# Nanobody variants against a bacterial DUF5666 domain-containing protein

Target, a DUF5666 domain-containing protein: MKYLIAIVCVVFMWSAPSYAQHAHGGEKGPNGGPMEDVAGIDAELMTSGNKITINVFDPKTTKPVATKNFTAAVMIASGSTRETVTLAPQGDNSLQGDAKSPVTAGATITLTIKTADGQSGQAKFKK

Starting nanobody (VHH, numbered sequentially along the chain): QWQLVESGGGLVQAGGSLRLSCTASGFTFSLDLMGWYRQTAGNEREWVALIFDNGVALYADSVKGRFTISRDNAKNTVYLQMNSLKPEDTAVYYCTADLILEDGPFEDYWGQGTPVTVSS

The predicted pose of the binder on its target:
Amino acid sequence: MKYLIAIVCVVFMWSAPSYAQHAHGGEKGPNGGPMEDVAGIDAELMTSGNKITINVFDPKTTKPVATKNFTAAVMIASGSTRETVTLAPQGDNSLQGDAKSPVTAGATITLTIKTADGQSGQAKFKK
Amino acid sequence: QWQLVESGGGLVQAGGSLRLSCTASGFTFSLDLMGWYRQTAGNEREWVALIFDNGVALYADSVKGRFTISRDNAKNTVYLQMNSLKPEDTAVYYCTADLILEDGPFEDYWGQGTPVTVSS
Repeated sequence: MKYLIAIVCVVFMWSAPSYAQHAHGGEKGPNGGPMEDVAGIDAELMTSGNKITINVFDPKTTKPVATKNFTAAVMIASGSTRETVTLAPQGDNSLQGDAKSPVTAGATITLTIKTADGQSGQAKFKK
Repeated sequence: QWQLVESGGGLVQAGGSLRLSCTASGFTFSLDLMGWYRQTAGNEREWVALIFDNGVALYADSVKGRFTISRDNAKNTVYLQMNSLKPEDTAVYYCTADLILEDGPFEDYWGQGTPVTVSS
């Protein structure tokens, strides 16, 4: 089973017409953090020391989306070290949690999220 | 080479309980996330419960308080204890596992499914 073969096929399709190359995903969010489309919403990652924040926006309007009934966790991976942090609703449109240690540059942060209407998905961020 | 093998499905009366098991074999690496989706005829698969290797668990609202997910990392096995079953829980239940690569794409794996029928 060759995982790389599927990746190559996907990369080839991503290099299709240049006009479409400016599509969604990987953009910066309203607060300057990396932003990914997941579970029907846009998730913006912010990190500060040990604190991980996901700000949530409507992907069509960029308006904040209430997170009160969302469920989420992040996995933080740096080399061989891995930590999973549960995120809790914070403020109006945020999900927040604290890692045991500051989130270092180059760490991969993988969000698993379920929205209030039951949509779920995963998104990957690089710090 | 790899397999996800589900067991524990079957026919049960409403109000009853079932325990599903799923064992991963043939993987040369630890699985970061394991869990369960379900599918009724003519519908998309829906999320039921997911559990990380450290025991953090996430549940669909429709099963909170009735279903409990757990895992045994030494056996690469995930369990779903389903209590207070309702006819609406009738579905094919699929085991899932994900490997979250630091520098690669998401890699997800799916079992063949185990049918659960809850009679009224």

All structures and changes in binding described here are computed predictions, not measurements.

## The CDR2 side

What happens when Phe52Leu replaces an aromatic ring in the binder's CDR2? The starting design has no reliable pose, so the contacts of Phe52 are unknown.

Result: Predicted affinity falls, and the starting design remains the current lead. The variant cannot be placed reliably either, so no contacts explain the loss.

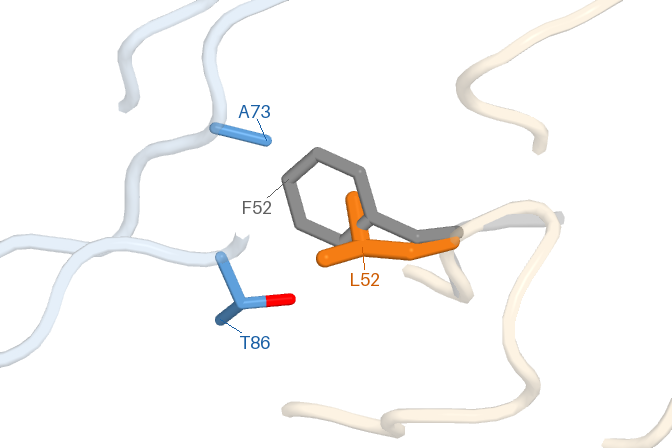
Phe52Leu near target Ala73 and Thr86, with the old binder laid onto the new pose, the old side chain gray, the new one orange and target residues blue. The close-ups each come from a single predicted structure, whose polar contacts are dashed; only those that persist from model to model count as bonds in the text.

How does the binder fare with two leucines made more polar, Leu58His in CDR2 and Leu101His in CDR3? Neither has known contacts in the current lead.

Result: The pair lowers predicted affinity and is set aside. The pose is still uncertain, and the effects of the two mutations cannot be separated.

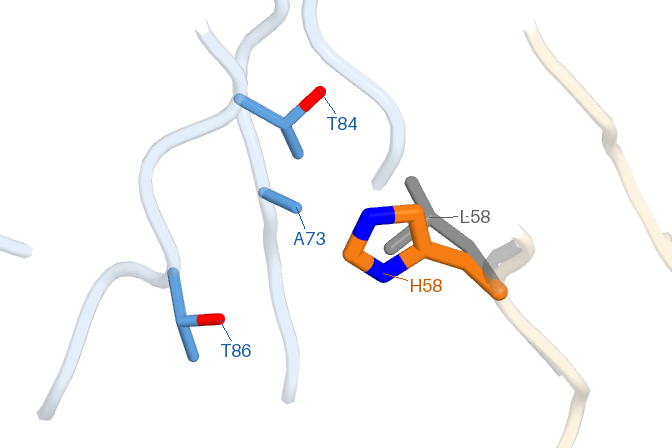
Leu58His near target Ala73, Thr84 and Thr86, with the old binder laid onto the new pose.

## Position 106 in CDR3

What does Phe106Ile do? It exchanges a CDR3 ring, whose contacts are also unknown, for a smaller, branched side chain.

Result: Predicted affinity rises sharply, and this variant becomes the current lead. The binder now takes a well-defined pose, with Ile106 against target Thr110, Gln122 and Lys124. The compact side chain probably fits among these strand residues more easily than the ring.

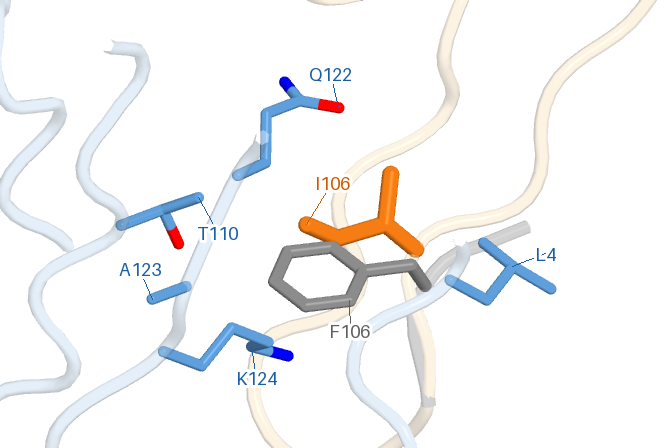
Phe106Ile with target Thr110, Gln122, Ala123 and Lys124.

What if Ile106Leu keeps the size but moves the branch point of the side chain that touches target Thr110, Gln122 and Lys124?

Result: There is a large fall in predicted affinity, so Ile106 stays. Leu106 reaches only target Gln122. Elsewhere, binder Leu58 loses contact with target Ala72, and binder Glu102 loses its backbone hydrogen bond to target Lys124. Since Phe, Leu and Ile are all hydrophobic, the preference likely reflects shape, with isoleucine alone branching next to the backbone.

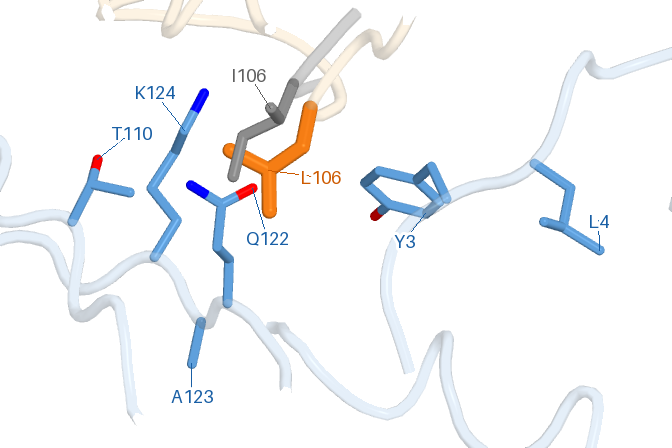
Ile106Leu with target Thr110, Gln122, Ala123 and Lys124.

## The strands around target Thr112 and Ala73

What follows from Leu50His in CDR2, where the leucine only grazes target Thr112?

Result: Predicted affinity drops steeply, and the mutation is not kept. His50 makes the same faint contact, but the pose moves and binder Trp47, in the framework, comes away from target Ile113. A rigid, polar ring here may disturb how neighbouring residues sit on the target.

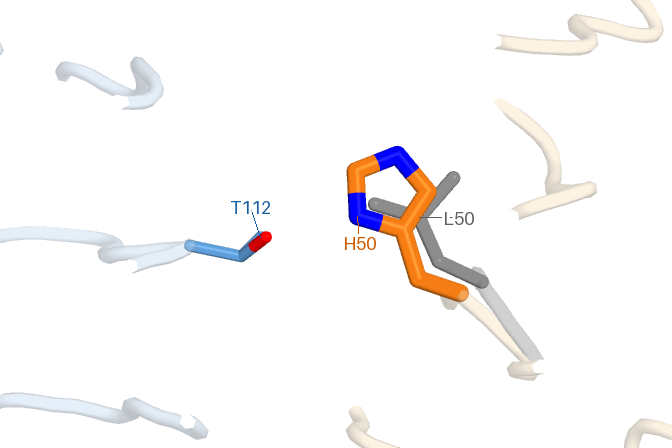
Leu50His beside target Thr112.

How do Phe52Gln and Pro105Tyr behave together? In the current lead, Phe52 rests against target Ala73 and Thr84, while Pro105 in CDR3 has no consistent partner on the target.

Result: Predicted affinity falls a long way, and the current lead stands. The variant has no dependable pose. Losing the ring's packing is a plausible cause, but replacing proline could also loosen CDR3, so neither mutation can be blamed alone.

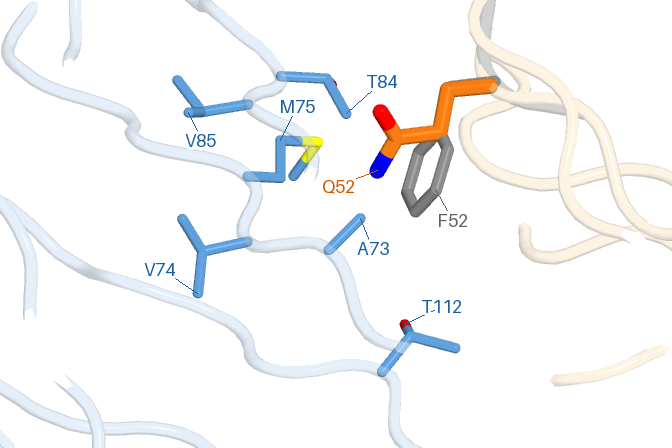
Phe52Gln near target Ala73, Met75, Thr84 and Thr112, with the variant laid onto the earlier pose.

What is the effect of Leu33Asn in CDR1, where the leucine lightly brushes target Thr112 and Gln122?

Result: A steep fall in predicted affinity leaves Leu33 in place. The binder no longer settles into a clear pose. Such light contacts do not explain so large a loss, though leucine may support nearby loops in a way that a polar amide cannot.

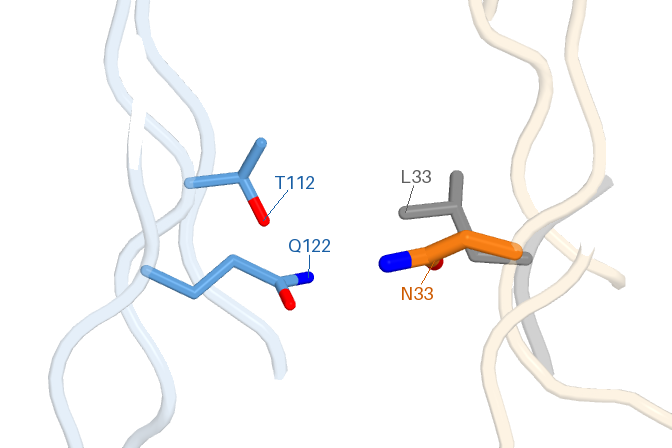
Leu33Asn with target Thr112 and Gln122.

## Around target Gln122, Arg82 and Thr84

What happens when Asp98Ile removes a charge from CDR3? The aspartate forms a hydrogen bond with target Gln122.

Result: Predicted affinity rises greatly, and Ile98 joins Ile106 in the current lead. The pose adjusts, and Ile98 lies against target Gln122. Burying a carboxylate means stripping away its water, and the hydrogen bond may not have repaid that cost as well as nonpolar packing does.

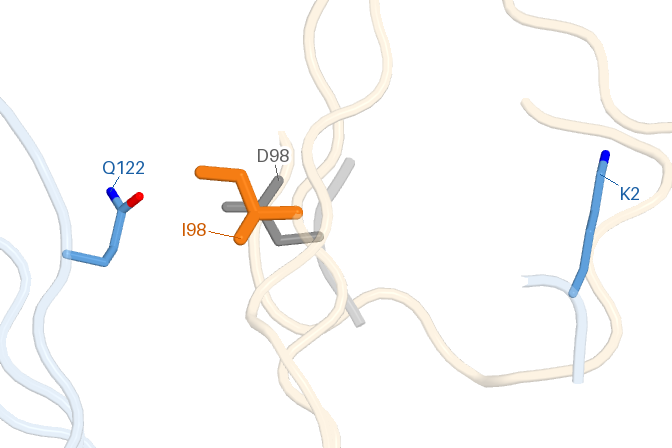
Asp98Ile with target Lys2 and Gln122.

What comes of enlarging two side chains with Asp53Glu and Ile98Phe? Asp53 in CDR2 makes a salt bridge with target Arg82, and Ile98 contacts target Gln122.

Result: Predicted affinity is about unchanged, and neither mutation is carried forward. In a shifted pose, Glu53 has no lasting contact, Phe98 still meets target Gln122, and binder Leu33 settles against target Thr112. Position 98 seems to accept either hydrophobic residue, although gains and losses could be cancelling.

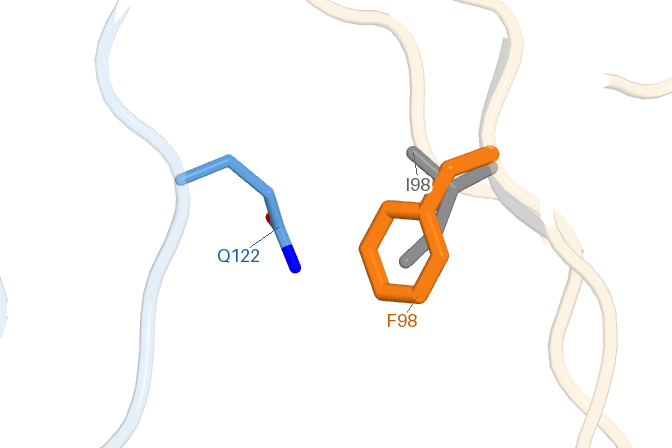
Ile98Phe beside target Gln122.

What if Asn54Asp adds a negative charge to CDR2 while Asp108Thr removes one from CDR3? Asn54 has only marginal contact with target Thr84, as does Asp108 with target Gln122.

Result: Predicted affinity rises, and both mutations enter the current lead. The binder repositions, with Asp54 hydrogen bonding to target Thr84 and Thr108 still only skimming target Gln122. A carboxylate is a good acceptor for a threonine hydroxyl, which may help, but the gain belongs to the pair.

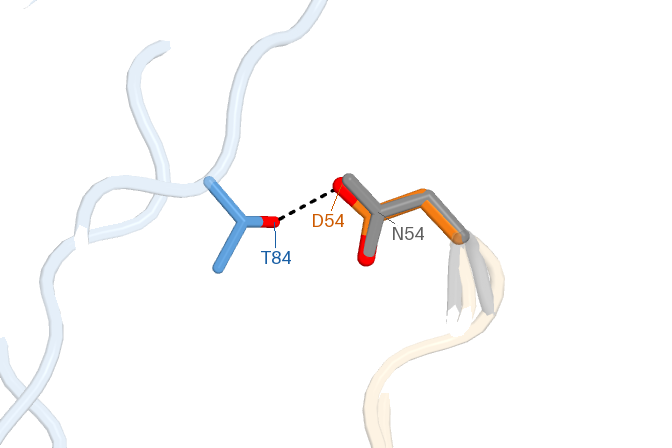
Asn54Asp beside target Thr84, with the old binder laid onto the new pose.

## Along the strands carrying target Ala73 and Lys124

How does CDR2 respond to the more polar pair Phe52Thr and Leu58His? Phe52 covers target Ala73 and Thr84, and Leu58 lies along target Thr71, Ala72 and Ala73.

Result: Predicted affinity falls heavily, so both original residues stay. No trustworthy pose remains. The small target alanines probably offer a flat patch that suits hydrophobic cover, though this variant does not show which replacement costs more.

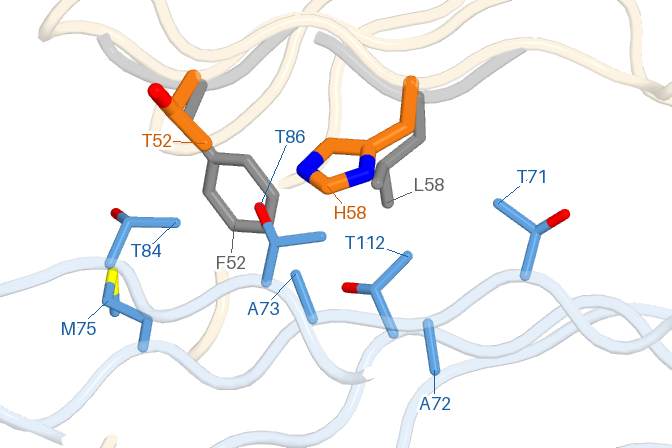
Phe52Thr and Leu58His near target Thr71, Ala72, Ala73 and Thr84, with the variant laid onto the earlier pose.

What does trimming one carbon with Ile100Val do? This CDR3 isoleucine sits against target Met75 and Thr110.

Result: Predicted affinity holds roughly steady, and the current lead keeps Ile100. Val100 retains both contacts and adds target Lys124, while binder Leu33 gains packing with target Thr112 and binder Ile106 with target Ala123. The similar branching of valine and isoleucine may explain the tolerance, but the added contacts bring no clear benefit.

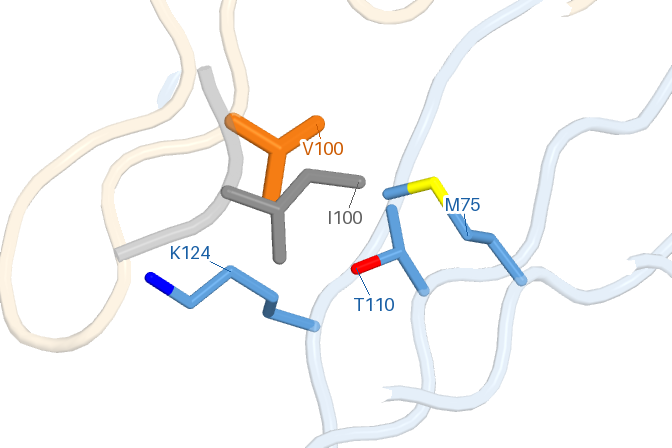
Ile100Val with target Met75, Thr110 and Lys124.

How do Leu101Arg and Glu107Asp affect CDR3? Leu101 hydrogen bonds through its backbone to target Lys124, and Glu107 makes no persistent target contact.

Result: Little changes in predicted affinity, and the pair is not adopted. Arg101 keeps the backbone bond, binder Asp103 gains a salt bridge with target Lys126, and binder Leu33 presses against target Thr112. A bond made by the main chain probably leaves some freedom in the side chain.

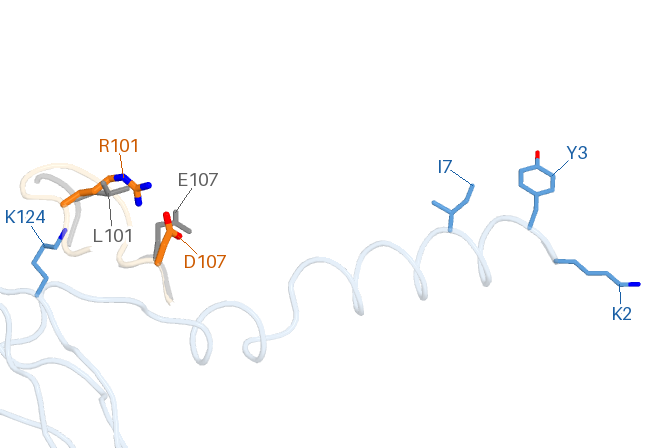
Leu101Arg and Glu107Asp with target Lys2, Tyr3, Ile7 and Lys124.

What happens with Phe29Tyr and Leu58Asn together? Phe29 in CDR1 has no regular contact with the target, whereas Leu58 touches target Thr71, Ala72 and Ala73.

Result: Predicted affinity falls sharply, and the current lead is retained. The pose becomes uncertain. Asparagine may cover the alanine patch poorly, which would fit the losses in both variants containing Leu58His, but an effect of Tyr29 cannot be excluded.

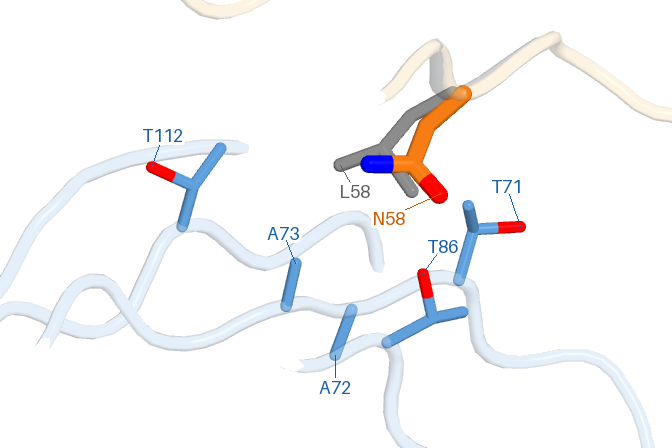
Leu58Asn near target Thr71, Ala72 and Ala73, with the variant laid onto the earlier pose.

What if Phe52Tyr adds a hydroxyl to the ring that contacts target Ala73 and Thr84?

Result: Predicted affinity stays about level, and Phe52 remains. Tyr52 preserves both contacts and adds a hydrogen bond to target Thr112. Alongside the losses in variants with Leu, Gln or Thr here, this suggests that the aromatic ring matters and the extra bond adds little.

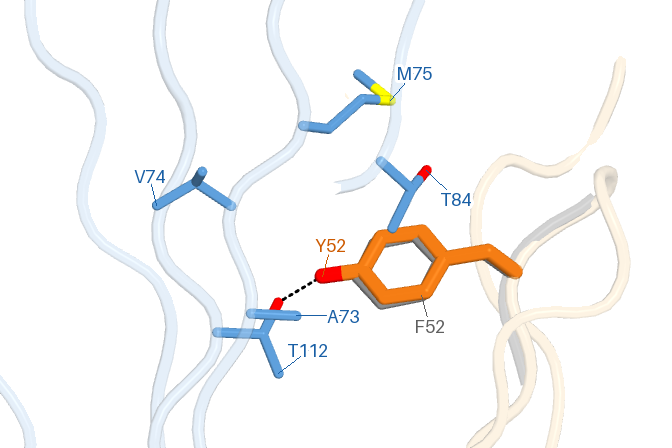
Phe52Tyr with target Ala73, Met75, Thr84 and Thr112.

## The whole interface

The best design overall carries Asn54Asp, Asp98Ile, Phe106Ile and Asp108Thr. Its predicted affinity is far above that of the start, and its interface is modelled with confidence.

Final sequence: QWQLVESGGGLVQAGGSLRLSCTASGFTFSLDLMGWYRQTAGNEREWVALIFDDGVALYADSVKGRFTISRDNAKNTVYLQMNSLKPEDTAVYYCTAILILEDGPIETYWGQGTPVTVSS

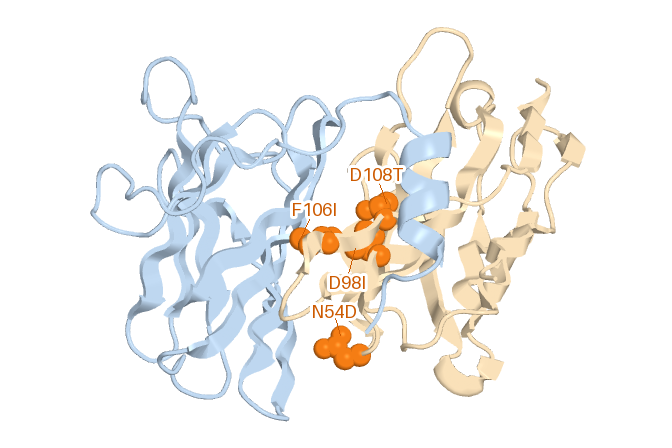
The final complex, with the target pale blue, the binder pale orange and the side chains that differ from the start as orange spheres.

The predictions favor a binder that covers the target's strands with well-fitted hydrophobic side chains. In CDR3, that means isoleucine at 106 against target Gln122 and Lys124, a nonpolar residue at 98, and isoleucine or valine at 100 against target Met75 and Thr110. In CDR2, they favor phenylalanine or tyrosine at 52 over target Ala73 and Thr84. Leucine at 58 also appears preferred, though it is never changed alone.

Polar contacts complete the modelled interface. Binder Asp54, favored together with Thr108, bonds to target Thr84, and the backbone of binder residues 101, 102 and 104 bonds to target Lys124. Among untested binder positions, Asp32 pairs with target Arg82, Tyr37 bonds to target Ser120, Val56 touches target Thr84, and Trp47 spans target Thr112, Ile113, Lys114 and Ser120.

The predictions disfavor phenylalanine or leucine at binder position 106, aspartate at 98, loss of the ring at 52 and, less certainly, polar residues at 58. They also favor keeping Leu33 and Leu50, where the polar replacements tried cost a great deal of predicted affinity despite how lightly these leucines touch the target.